User: What surface does this nanobody cover on its target, an HNH domain-containing protein from Clostridium?

Target sequence: MKKCRVCGRSSGVELHHIVKRSQCRAMIKAPINHIYLCSDCHRGTKGVHGREGHALDIQLKLALQKELFKLFNKEYYHKDEIEQLLRIDRKDVDMLVKTLRWQQEGYEKIDIIRMCMGGILYSK

Starting nanobody: QVQLVESGGGLVQVGGSLRLSCVVSGSIKYLPYMGWYRQAPGKRREMVADIGGDDSTNYAGSVKGRFTISRDNAKKTSYLQMNNVKPEDTGVYYCRLTNSNSYWGQGTQVTVSS

A model of the two together, with the target as the first chain:
Amino acid sequence: MKKCRVCGRSSGVELHHIVKRSQCRAMIKAPINHIYLCSDCHRGTKGVHGREGHALDIQLKLALQKELFKLFNKEYYHKDEIEQLLRIDRKDVDMLVKTLRWQQEGYEKIDIIRMCMGGILYSK
Amino acid sequence: QVQLVESGGGLVQVGGSLRLSCVVSGSIKYLPYMGWYRQAPGKRREMVADIGGDDSTNYAGSVKGRFTISRDNAKKTSYLQMNNVKPEDTGVYYCRLTNSNSYWGQGTQVTVSS
């Protein structure tokens, strides 16, 4: 049963992409980027899309970023490892790392996470 | 523009301690990732320690238990406390800031002598 990530109610929940398609297309299908929000937490005044929603949006992004740092616990990853960890296809991985420099060890953890977050890292 | 300036490097005896500082200056409000990296002669630059936007820390296995990374966001400063130093800790230590770009300092030399 799907529950609102913010308030826990299970009625009227909708899928929310923490990192939007316009921020990172490669993350749209990544399960770690998916949460459910009730109507109030999604569209209400203090919901992520509401007039006062910026604080909640940043909270959700910080939580995702923290989970990504836990997920990527090595310094370098090859594309197949990124594919497996994020559960996205190779086309999405290629898109994610397109602008990153390749190294013999793979792609650097911090660059991968930055790209997952839409090209920027968040802080409190 | 954004500048990172390391300080506190120098000569230290095996088993001793040293504290490195990295001051970030320029038009930047947030420090979501700061890291310390080092490069010994003839070797690749390697991560030593980093601290994320939620203050979680990570360490290279070779320094875990001996080095501590911290930061003071009000002073825009990151610190690397180096305890029980070993000869293999010798190298140039670089500070890194990553937000939408990566910025690097010019480095500070640490030399561990017997």

Reply: It covers a hydrophobic patch formed by the target's helical residues F69 and I110 and the loop from I120 to K124 at the end of the sequence. The acidic target residues E75, E105 and E108 also meet the binder. Numbering is sequential along each chain, not an antibody scheme. All structures and binding outcomes here are computed, and none is measured.

User: The first mutant has R96->G and S100->K in CDR3. R96 forms a salt bridge with target E108, and S100 rests against target I120. How does it fare?

Reply: It is a large predicted loss against the start, with no reliable pose. Glycine cannot keep the salt bridge, which is a plausible cause, though the lysine may contribute.

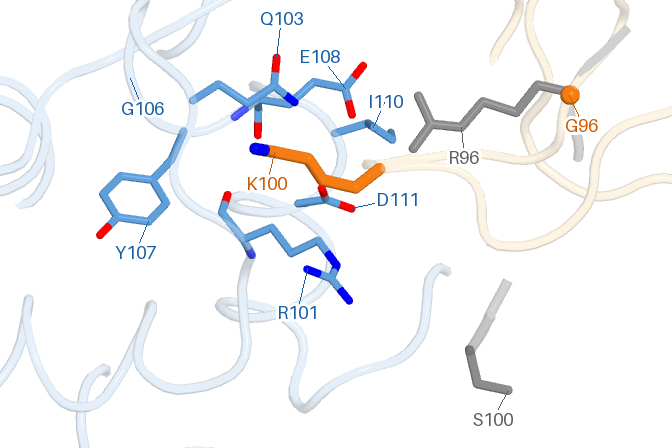
R96->G and S100->K near target E108, I110 and D111, with old side chains gray, new ones orange and target residues blue. These views use one predicted model apiece and draw its polar contacts as dashes; the text counts only contacts that most of the models share.

User: What about D55->W in CDR2 with N99->F in CDR3? D55 pairs with target K124, and N99 shares a backbone hydrogen bond with target L121.

Reply: The modelled interface deteriorates sharply, leaving the binder's placement uncertain. Tryptophan gives up a charge pair, and phenylalanine might crowd the backbone contact. Either could be responsible.

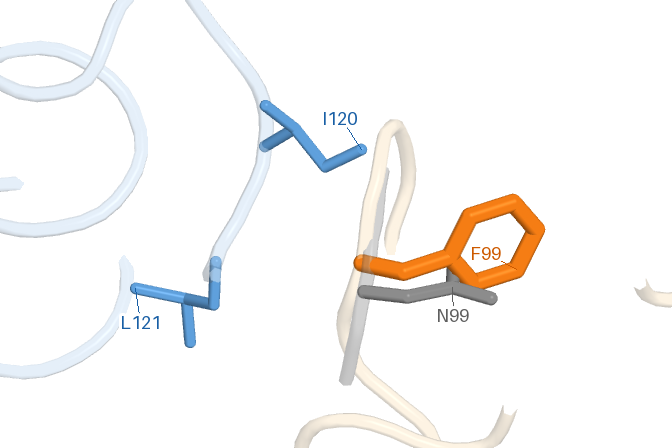
N99->F beside target I120 and L121.

User: CDR1's P32 lies against target L121, Y122 and S123. What does P32->R do?

Reply: It is computed to be highly unfavorable. The arginine hydrogen-bonds to the backbone of target L121 and touches S123, but the packing on L121 and Y122 goes. Proline's compact, rigid ring probably fits this loop better than a long charged chain.

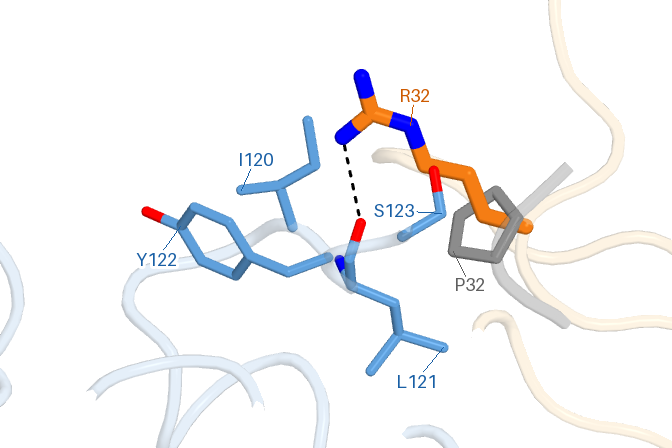
P32->R with target I120, L121, Y122 and S123.

User: CDR3's T98 contacts target I110 and L121, and S100 contacts target I120. How do T98->S and S100->F compare?

Reply: They bring a large predicted loss, and no dependable pose emerges. Serine lacks threonine's methyl group, which may weaken packing between the two hydrophobic residues. The phenylalanine could also fit poorly.

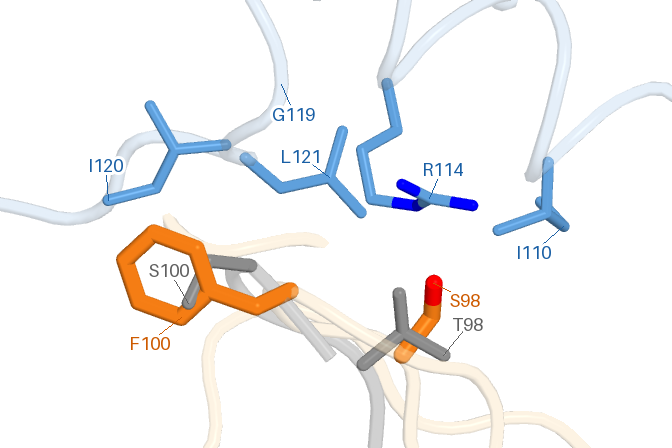
T98->S and S100->F near target I110, R114, I120 and L121.

User: G53 in CDR2 only grazes target Q65, Y122, S123 and K124. What happens with G53->R?

Reply: The modelled interface deteriorates badly, and the binder finds no clear position. A long, positive side chain may be unwelcome so close to target K124.

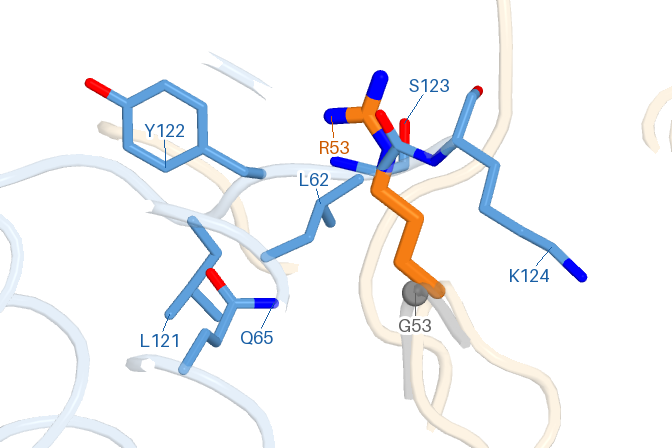
G53->R among target L62, Q65, S123 and K124.

User: And G53->Y at that lightly contacting site, together with Y33->I? CDR1's Y33 sits against target F69, I110 and L121.

Reply: The pair is computed to be strongly unfavorable, without a trustworthy pose. Isoleucine may be unable to span the patch as the aromatic ring does, but its effect cannot be separated from that of the new tyrosine.

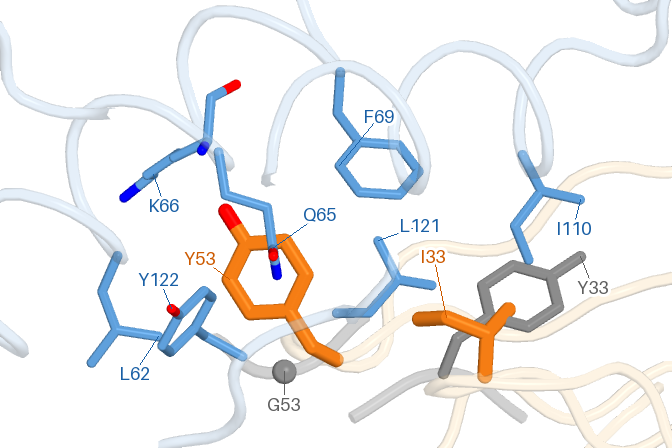
Y33->I and G53->Y near target L62, F69, I110 and L121.

User: Another mutant combines G53->F with T98->I. The glycine skims target Q65 and the terminal loop, and the threonine touches target I110 and L121. What is predicted?

Reply: A large loss is predicted. F53 reaches target L62, Q65 and S123, while I98 keeps the threonine's partners, so the contacts do not explain it. One of the larger side chains may strain the fit.

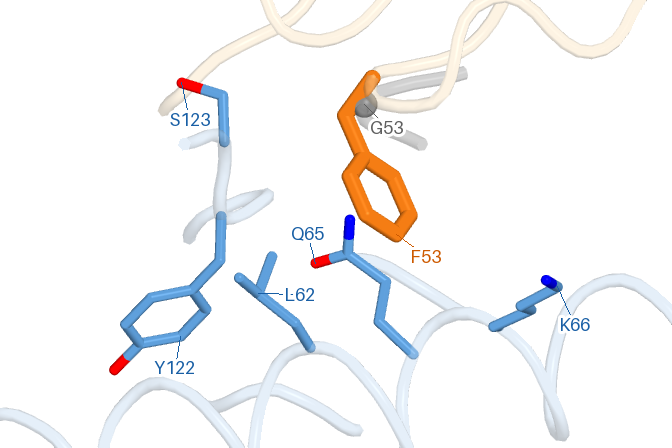
G53->F beside target L62, Q65 and S123.

User: What about T98->V, at the same contact with target I110 and L121, plus N101->G? CDR3's N101 has no lasting target contact.

Reply: The modelled interface is about as good as before. V98 touches the same two residues, and G101 stays out of contact. Valine has nearly threonine's shape, which suggests that the hydroxyl is dispensable. The start remains the best design so far.

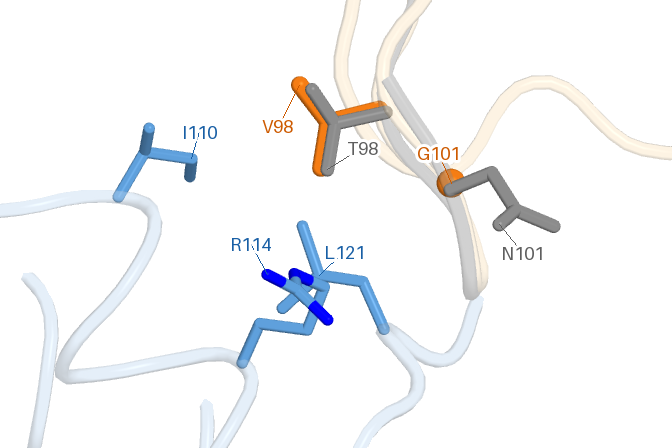
T98->V and N101->G with target I110, R114 and L121.

User: How does S100->H do alone, where the serine leans on target I120?

Reply: It is computed to be roughly neutral and is not kept. H100 still touches target I120, and its backbone hydrogen-bonds to target R114. The site apparently has room for a larger polar residue.

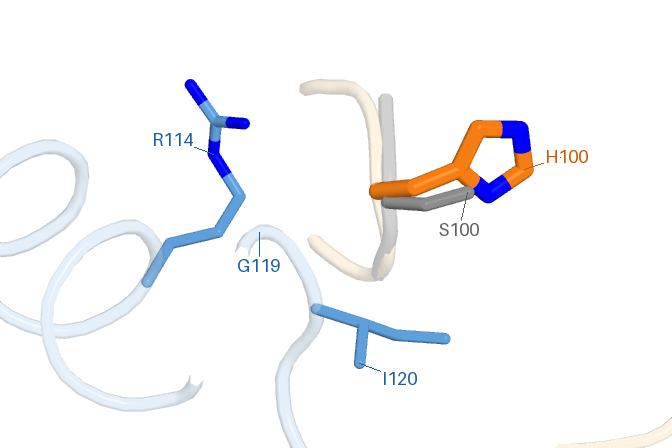
S100->H near target R114, G119 and I120.

User: Take G53->N with R96->Q. The glycine brushes the target's terminal loop, and the arginine pairs with target E108. What follows?

Reply: A large predicted loss follows, with no convincing pose. Glutamine is polar but uncharged, so the missing salt bridge is again a suspect, although the asparagine could share the blame.

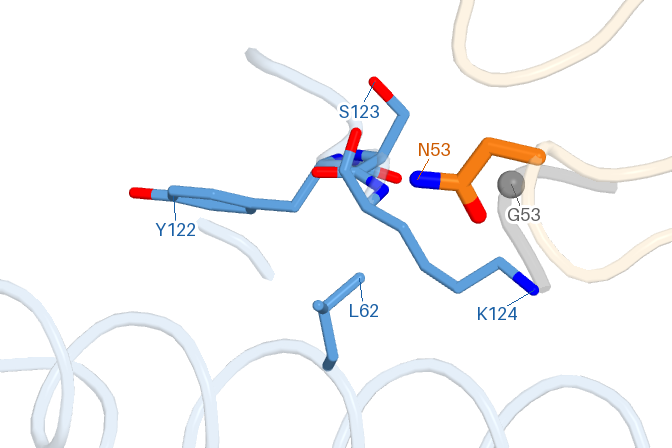
G53->N near target L62, Y122, S123 and K124.

User: N58 in CDR2 makes only slight contact with target K109. What does N58->D change?

Reply: There is essentially no predicted change, and it is not carried forward. D58 remains at the fringe of target K109, probably too loosely placed to profit from the opposite charge. Elsewhere, the backbone of framework residue M47 gains a hydrogen bond to target E75.

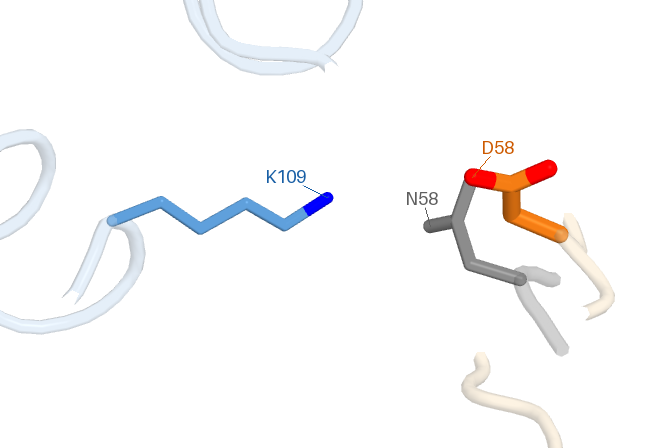
N58->D beside target K109.

User: What about Y30->N in CDR1 with G53->F? Both old residues lightly touch target S123 and K124, and the glycine also skims Q65 and Y122.

Reply: The modelled interface improves, making this the best design so far, with both substitutions kept. F53 packs against target L62 and S123, N30 remains peripheral, and the binder's P32 loses contact with target Y122. The ring plausibly adds hydrophobic burial. Since F53 also appears in the unfavorable mutant with I98, either that isoleucine is the problem or F53 needs N30 alongside it.

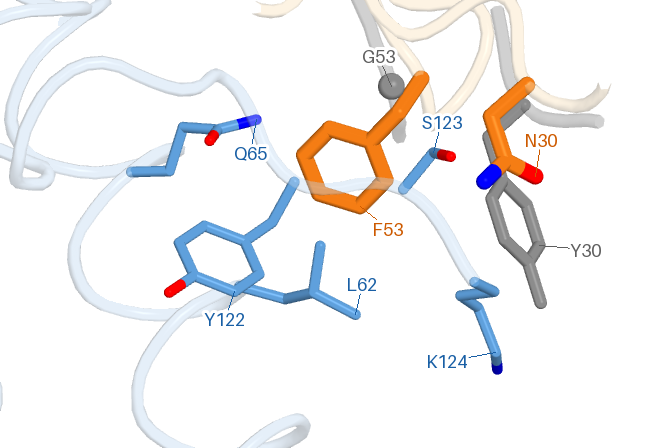
Y30->N and G53->F near target L62, S123 and K124.

User: In this design R96 forms salt bridges with target E108 and D111, and CDR3's S102 grazes D111. How do R96->S and S102->P fare?

Reply: Against the best design so far, they are computed to be very unfavorable, and the pose becomes uncertain. Serine removes both charge pairs, and proline may distort the base of CDR3.

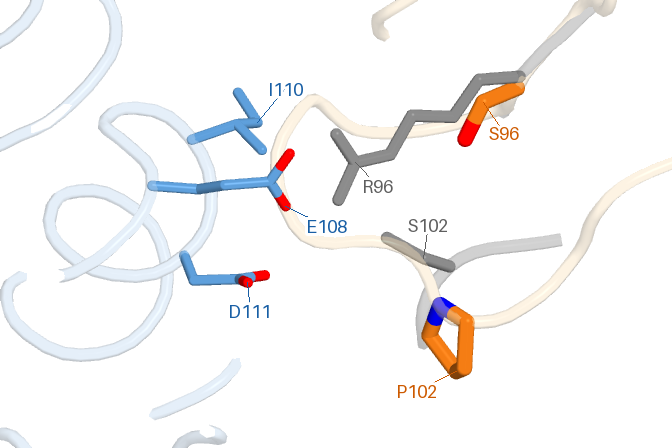
R96->S and S102->P with target E108, I110 and D111.

User: And T98->V with S100->R? T98 contacts target I110 and L121, while S100 touches target I120 and now hydrogen-bonds through its backbone to target R114.

Reply: This is a predicted gain, and both substitutions enter the best design so far. The contacts stay the same, so they offer no explanation. Valine may suit its hydrophobic neighbors, and arginine's long stem may cover target I120 better. The earlier neutral mutant containing V98 points toward the arginine, but nothing isolates it.

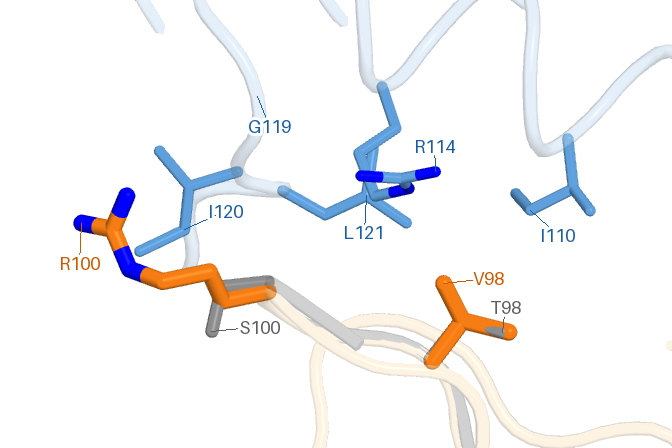
T98->V and S100->R near target I110, R114, I120 and L121.

User: What happens with R96->E and R100->F? R96 pairs with target E108, and R100 has the contacts with target R114 and I120.

Reply: The modelled interface deteriorates severely, and no pose can be trusted. Glutamate would face a like charge at target E108, so repulsion is likely. Phenylalanine at binder position 100 also features in an earlier large predicted loss and may add to this one.

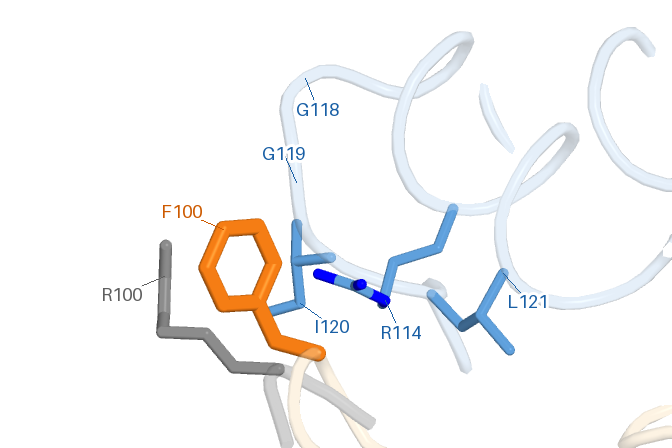
R100->F beside target R114, I120 and L121.

User: What does Y33->D do, where the tyrosine covers target F69, I110 and L121?

Reply: This single substitution causes a large predicted loss and leaves no settled pose. It swaps a broad ring for a small charged group, which is probably costly to bury against three hydrophobic residues.

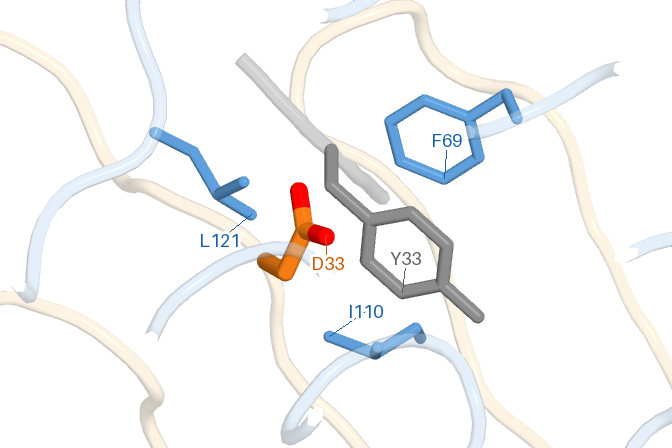
Y33->D facing target F69, I110 and L121.

User: G52 in CDR2 has no consistent contact with the target. How does G52->I turn out?

Reply: It is computed to be favorable and becomes the best design so far. I52 packs against target F69. Its binder neighbors gain contacts too: F53 reaches target F69, D54 touches target K66, and S56 hydrogen-bonds to K66, while Y33 loses target L121. Isoleucine likely fills a hydrophobic gap and settles CDR2 against the helix.

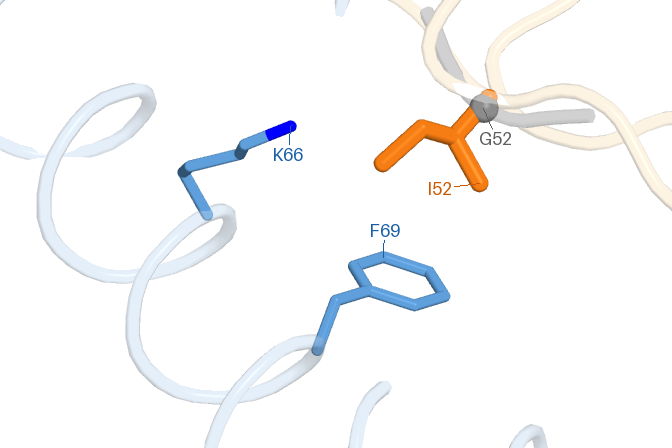
G52->I near target K66 and F69.

User: Which design is best overall?

Reply: That last mutant, carrying Y30->N, G52->I, G53->F, T98->V and S100->R. It shows a large predicted gain over the start, and its interface is modelled with confidence.

Final nanobody: QVQLVESGGGLVQVGGSLRLSCVVSGSIKNLPYMGWYRQAPGKRREMVADIIFDDSTNYAGSVKGRFTISRDNAKKTSYLQMNNVKPEDTGVYYCRLVNRNSYWGQGTQVTVSS

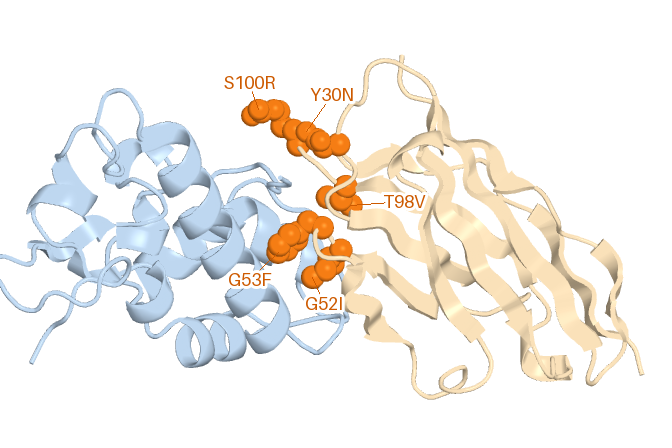
The whole final complex, with the target pale blue, the binder pale orange and side chains that differ from the start as orange spheres.

User: What does this target want from a binder?

Reply: The predictions favor hydrophobic cover of the target's L62, F69, I110 and L121. On the binder, that means an aromatic Y33, an aliphatic I52, a compact P32 and a small branched residue, valine or threonine, at position 98. F53 extends the cover, though it is favorable only in designs that also carry N30.

Around this core, they favor complementary charges: binder R96 with target E108, R44 with E105, D50 with K109, and D54 with K66. The last three pairs appear in the final model but are not tested directly. Every mutant replacing R96 is a large predicted loss, though each has a second substitution. Binder N99 and R100 hold target L121 and R114 through backbone hydrogen bonds, and position 100 accepts serine, histidine or arginine against target I120.

The clearest things to avoid, judging by single substitutions, are arginine at binder positions 32 or 53 and aspartate at 33. With less certainty, the predictions also argue against removing the positive charge at 96, serine or isoleucine at 98, and phenylalanine at 100.